The target was a glutaredoxin domain-containing protein from Paenibacillaceae.

Target sequence: MSEINQKEPIQIYTIPTCSDCHFAKRYFNEQQIPFIEYNCEEDMKYAKEVLEMTGKQIVPTIVIQDKVFVGFAENLNEISKLLQ

Starting minibinder: SISDEEAKEVFEEMEEFVKVLEKEIEEVPEDIKEKVKNFLEYLKVVLKIFKNDIEGFKDFLEAFRHFFRFMKKLRKYLRKLLRKYGLRKLLRYV

All structures and effects on binding described here were computed, not measured.

The first step was Y42F+F68I+F70V. Binder Tyr42 lay against target Met44, Ala47 and Lys48 and hydrogen-bonded to Gln57, while binder Phe68 touched target Met44, Ala47 and Gln57, and binder Phe70 touched Met44. Applied to the starting design, the initial reference, these changes were predicted to disfavor binding. The variant could not be placed reliably. Losing the tyrosine hydroxyl or shrinking the two rings around Met44 could each have contributed.

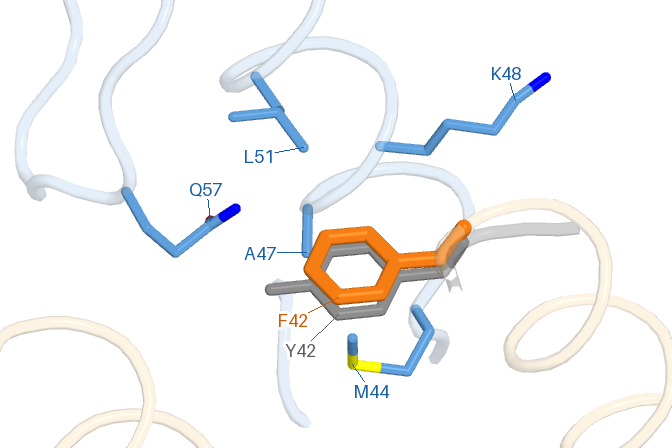
Y42F, with the old side chain gray, the new one orange, and target Met44, Ala47, Lys48, Leu51 and Gln57 blue. These views use one predicted model apiece and draw its polar contacts as dashes; a bond that most other predictions lack is treated as absent in the text.

F39Y+F50I+F68Y changed three binder phenylalanines: Phe39 on target Met44, Phe50 on target Leu51, and Phe68 on target Met44, Ala47 and Gln57. The takeaway was that predicted binding deteriorated. No dependable binding mode emerged. Burying hydroxyls beside a methionine may have been costly, though their effect could not be separated from that of the isoleucine.

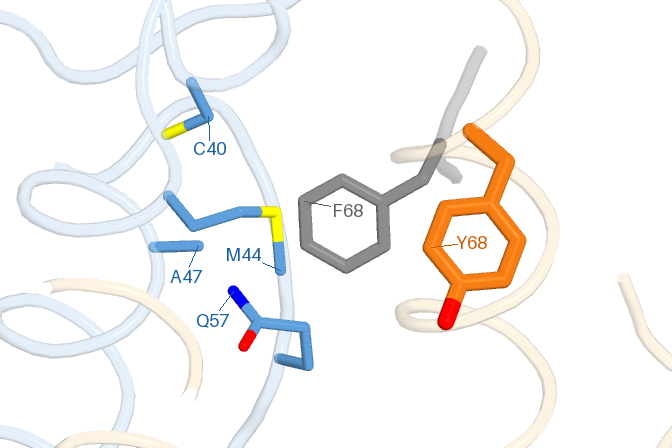
F68Y overlaid on the reference pose, with target Cys40, Met44, Ala47 and Gln57.

F39V+F50Y+F67T revisited two of those positions and added binder Phe67, which sat among target Ile15, Cys40, Gln57 and Val59. In the model, this variant engaged the target about as strongly as the reference did, and it was not kept. Val39 still reached target Met44, Tyr50 hydrogen-bonded to the backbone of target Gly55, and Thr67 retained only target Ile15. Binder Glu41, Phe64 and Phe68 gained contacts with target Lys48, Met44 and Ile15, respectively, perhaps offsetting the lost rings.

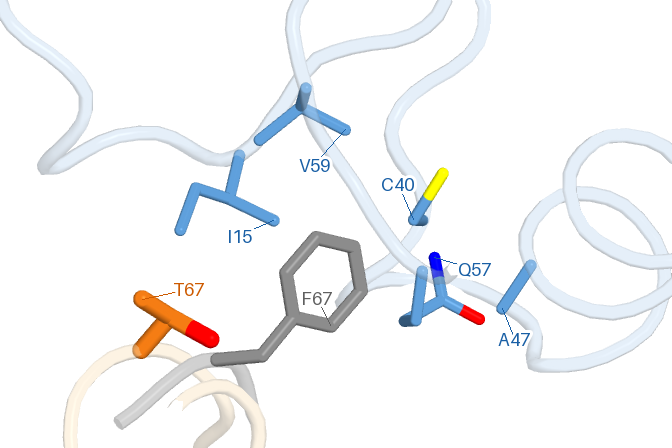
F67T with target Ile15, Cys40, Ala47, Gln57 and Val59.

K35R+F39N+Y42Q replaced binder Lys35, which hydrogen-bonded to the backbone of target Glu42, and two of the aromatics covering target Met44. The combination was computed to be unfavorable for binding. Its placement was uncertain, but small polar amides would plausibly cover a greasy methionine less well than rings did.

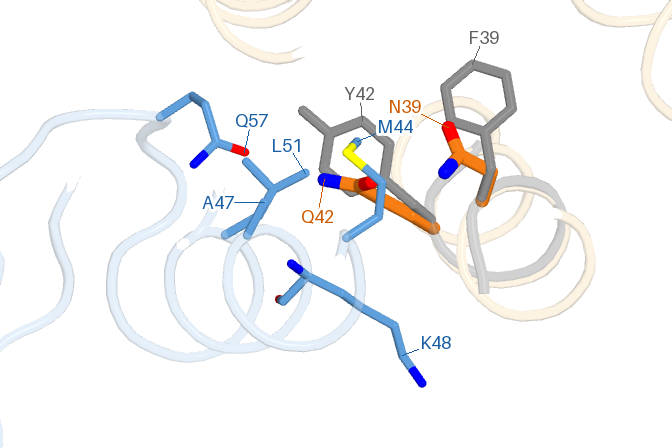
Y42Q and F39N overlaid on the reference pose, with target Met44, Ala47, Lys48, Leu51 and Gln57.

Next came F39M+E41Q+R69Q. Binder Phe39 touched target Met44, binder Glu41 grazed target Lys48, and binder Arg69 rested against the target's own Glu41. Made on the reference, these changes disfavored predicted binding. The model settled on no clear arrangement. Each glutamine removed a charge that faced an opposite one on the target, a possible cause alongside the loss of the ring.

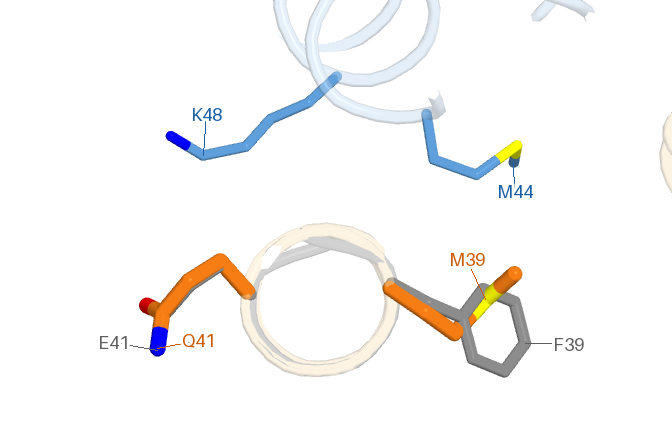
F39M and E41Q with target Met44 and Lys48.

V45Q altered a single binder valine that nestled against target Lys48 and Leu51. Here, modelled binding weakened. There was no trustworthy complex to inspect, but a compact hydrocarbon probably suited the leucine and the aliphatic stem of the lysine better than a longer, polar side chain.

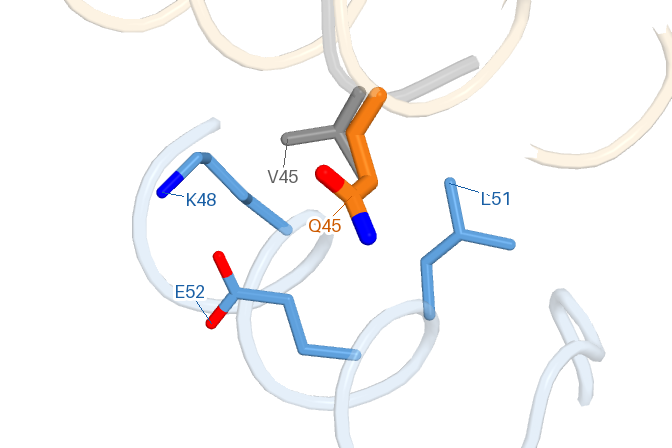
V45Q with target Lys48, Leu51 and Glu52.

H66R changed a histidine in the binder's third helix that had no consistent contact with the target. The variant was predicted to engage the target far more strongly than the reference did, and it became the new reference. Arg66 had no consistent partner on the target either, so the contacts did not explain the gain.

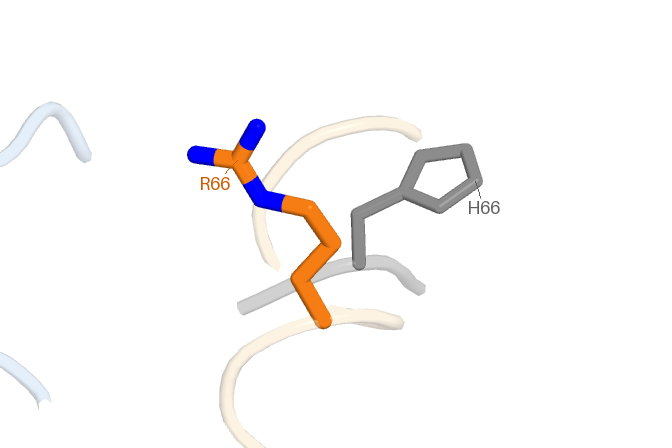
H66R, with no target residue close enough to be drawn.

N38K replaced binder Asn38, in the second helix, which hydrogen-bonded to target Asp43 and leaned on both Asp43 and Lys45. The change was strongly unfavorable for predicted binding. Lys38 formed a salt bridge with Asp43, but the original hydrogen bond and the Lys45 contact were gone. The fit of a short amide apparently mattered more here than complementary charge.

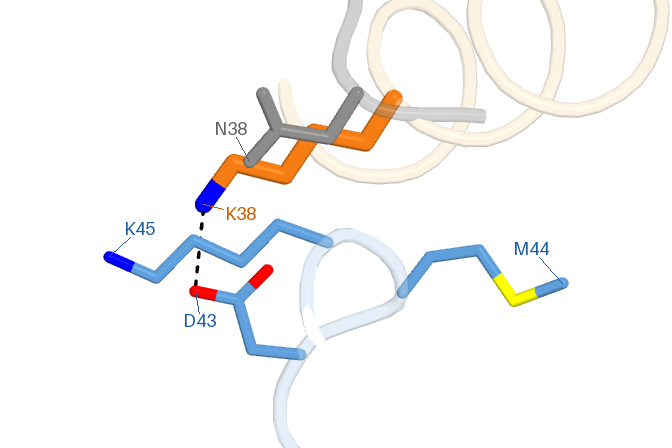
N38K with target Asp43, Met44 and Lys45.

M71R changed a binder loop methionine that lay against target Glu41. Applied to the reference, it heavily disfavored modelled binding. Arg71 held no lasting contact with the target, despite the nearby acid. The likely cost was giving up the packing against Glu41 without getting an ion pair in return.

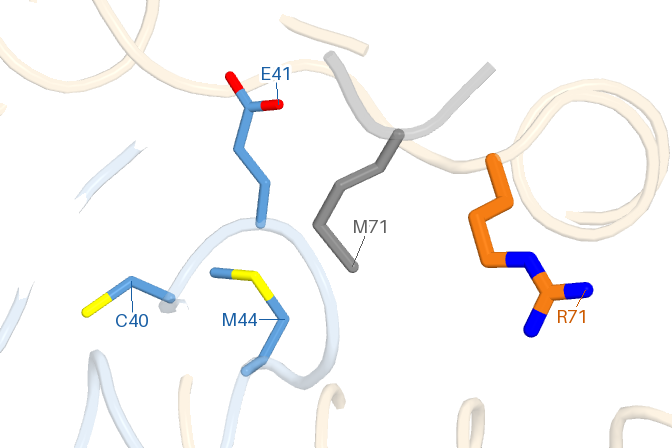
M71R with target Cys40, Glu41 and Met44.

K35Y+Y42E+M71L followed. In the reference, binder Lys35 only brushed target Glu42 and binder Met71 touched target Glu41, while binder Tyr42 spanned target Met44, Ala47, Lys48 and Leu51 and hydrogen-bonded to Gln57. The upshot was that predicted binding deteriorated sharply. The variant found no convincing position. Putting a carboxylate on the largely nonpolar patch under Tyr42 was the natural suspect, although that change was not isolated.

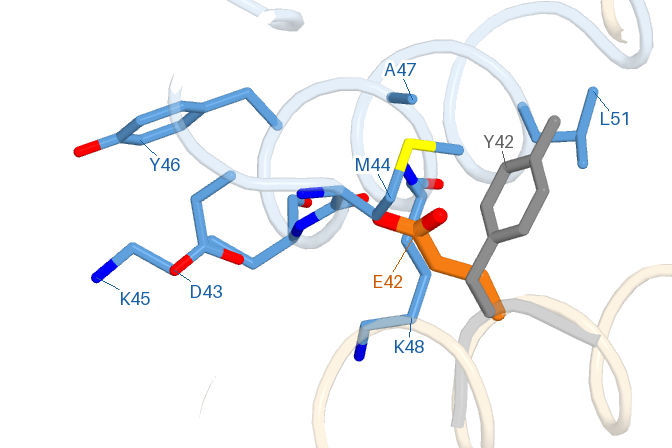
Y42E overlaid on the reference pose, with target residues including Met44, Ala47, Lys48 and Leu51.

N38E+F67T+M71N altered the binder residues facing, respectively, target Asp43 and Lys45; target Ile15, Cys40, Ala47 and Gln57; and target Glu41. This variant was computed to engage the target far less strongly than the reference did. Glu38 put a negative charge close to Asp43, Thr67 touched only target Ile15 and Val59, and Asn71 had no stable partner. Charge repulsion and lost packing may both have hurt.

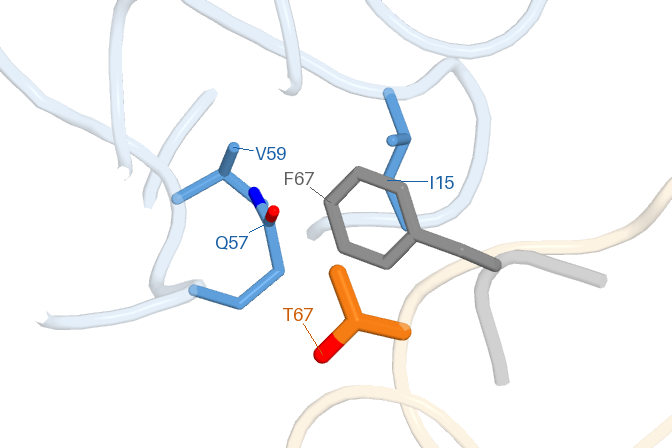
F67T, with the old binder overlaid on the new pose, beside target Ile15, Gln57 and Val59.

N38V+F50Y+F70R exchanged the asparagine bonded to target Asp43 and two lightly engaged binder rings, Phe50 near target Leu51 and Gly55, and Phe70 near target Glu41. The set was predicted to be very unfavorable for binding. Its geometry remained unresolved. Valine's side chain cannot hydrogen-bond to Asp43, which fitted the other results at position 38, but the accompanying changes could also have mattered.

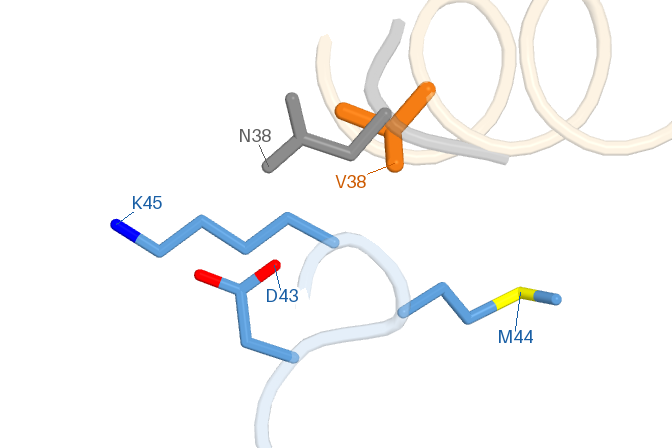
N38V with target Asp43, Met44 and Lys45.

F70G removed the binder side chain that had been skimming target Glu41. Introduced into the reference, it favored predicted binding and was carried forward with H66R. Gly70 stayed in marginal contact with Glu41, and binder Arg66 now rested on target Ile15. Removing a bulky ring that contributed little may have let this part of the third helix settle better.

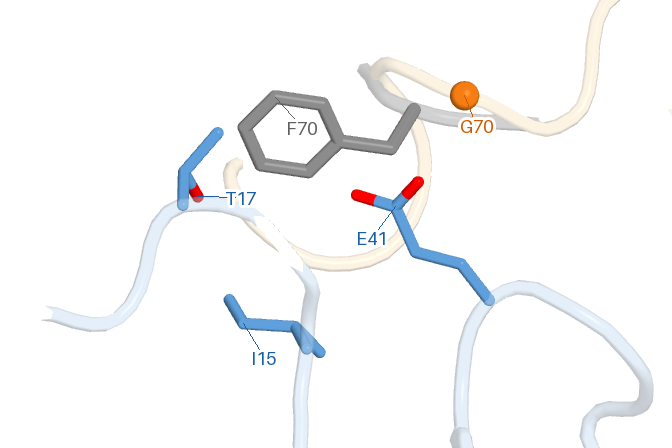
F70G with target Ile15, Thr17 and Glu41.

F60V shortened a binder residue in the third helix that pressed against target Leu51 and Gln57. Modelled binding held roughly steady, and the reference stayed as it was. Val60 scarcely reached either residue. Binder Phe67 traded target Val59 for Met44, the backbone of binder Gly70 hydrogen-bonded to target Glu41, and binder Val45 lost target Glu52. These gains and losses seemed to cancel.

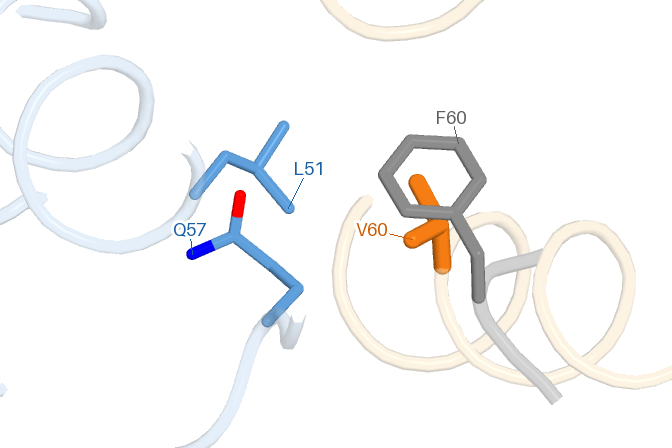
F60V with target Leu51 and Gln57.

V46M lengthened a binder valine that made only glancing contact with target Leu51. The variant was expected to engage the target much less strongly than the reference did. No reliable complex was obtained, and so light a contact hardly explained the drop. Possibly the position had no room for a longer side chain.

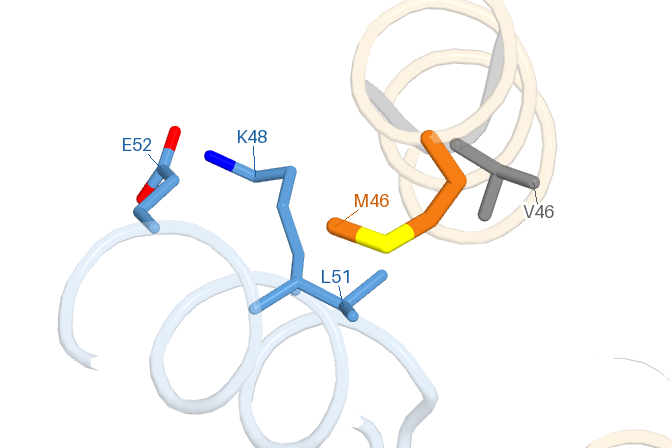
V46M overlaid on the reference pose, with target Lys48, Leu51 and Glu52.

F60N+R66M+M71K replaced binder Phe60 on target Leu51 and Gln57, binder Arg66 on target Ile15, and binder Met71, which by now touched target Glu41, Asp43 and Met44. Together they were unfavorable for computed binding. The binder adopted a different pose, with Asn60 just reaching target Phe23, Met66 against target Asp20, and Lys71 hydrogen-bonded to the backbone of target Glu74. Disturbing three contact points at once probably undermined the original arrangement.

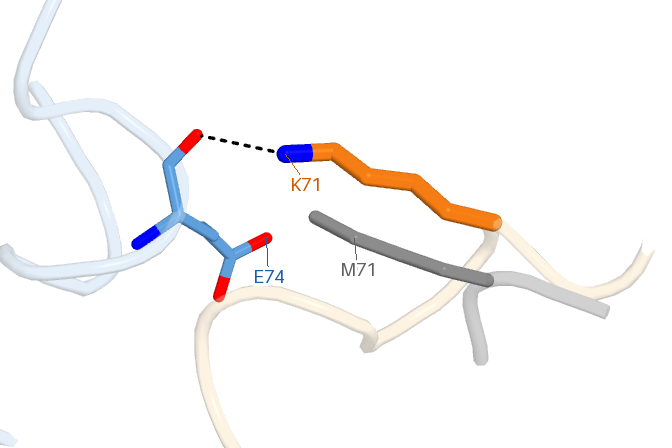
M71K, with the old binder overlaid on the new pose, beside target Glu74.

M71Q changed only that loop methionine, the neighbor of target Glu41, Asp43 and Met44. Applied to the reference, it was about neutral for predicted binding and was not adopted. Gln71 kept the Glu41 contact, and binder Phe67 picked up target Ile58. An uncharged side chain of similar length appeared to be an adequate stand-in.

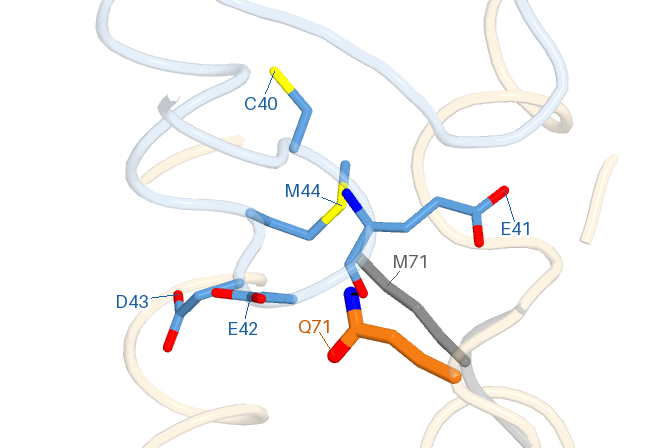
M71Q with target Cys40, Glu41, Glu42, Asp43 and Met44.

I49K+F60V+F64M involved binder Ile49, which touched target Leu51, binder Phe60, which touched target Leu51 and Gln57, and binder Phe64, which had no persistent target contact. The takeaway was that predicted binding improved greatly, and the variant became the reference. Lys49 lightly contacted target Leu51 and Glu52, Val60 grazed Leu51 and Gln57, and Met64 found no regular partner. Binder Phe67 gained target Met44, while binder Val45 lost target Glu52.

Since F60V alone had been neutral, the gain presumably needed one or both of the other changes. A lysine near Glu52 might offer electrostatic attraction, but no salt bridge appeared, and the contacts left the size of the gain unexplained.

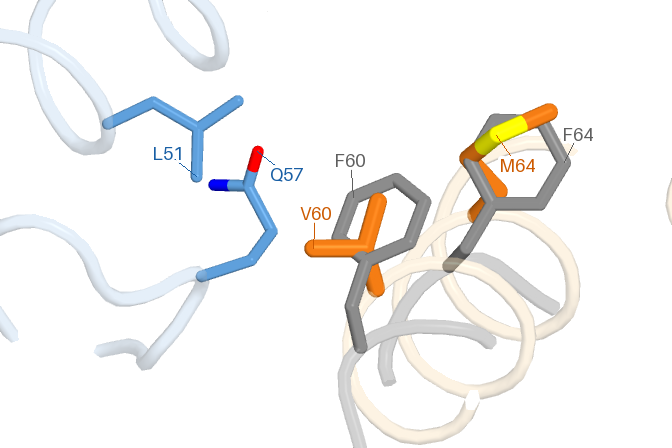
F60V and F64M with target Leu51 and Gln57.

The best design overall therefore carried I49K+F60V+F64M+H66R+F70G. Its predicted binding was far better than that of the start, and its interface was modelled with confidence.

Final sequence: SISDEEAKEVFEEMEEFVKVLEKEIEEVPEDIKEKVKNFLEYLKVVLKKFKNDIEGFKDVLEAMRRFFRGMKKLRKYLRKLLRKYGLRKLLRYV

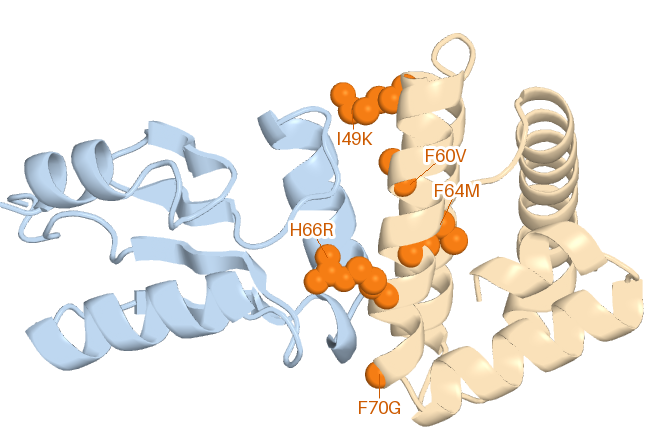
The whole final complex, with the target pale blue, the binder pale orange, and side chains that differ from the start as orange spheres.

For this target, the predictions favored a binder that covered Met44, Ala47, Lys48 and Leu51 on the target's helix, and Ile15, Gln57 and Val59 on its loops, with mostly nonpolar side chains. Binder Tyr42 and Phe67 were central, the tyrosine supplying both a ring and a hydrogen bond to Gln57. Binder Phe39, Val45, Phe50 and Phe68 completed the surface, although one combination tolerated smaller residues at 39 and 67 with tyrosine at 50. Around that core, the preferred binder residues were asparagine at 38 for target Asp43, small valines at 45 and 46, arginine at 66, glycine at 70, and methionine or glutamine at 71 against target Glu41. Binder Lys49, Val60 and Met64 were favored as a set.

The predictions argued against lysine at 38, glutamine at 45, methionine at 46 and arginine at 71, each tested alone. Every variant that replaced binder Tyr42 or Phe68 also fared worse, though always with other changes present. An acidic residue on the target was not reason enough to put a positive charge opposite it when a neutral side chain already fitted.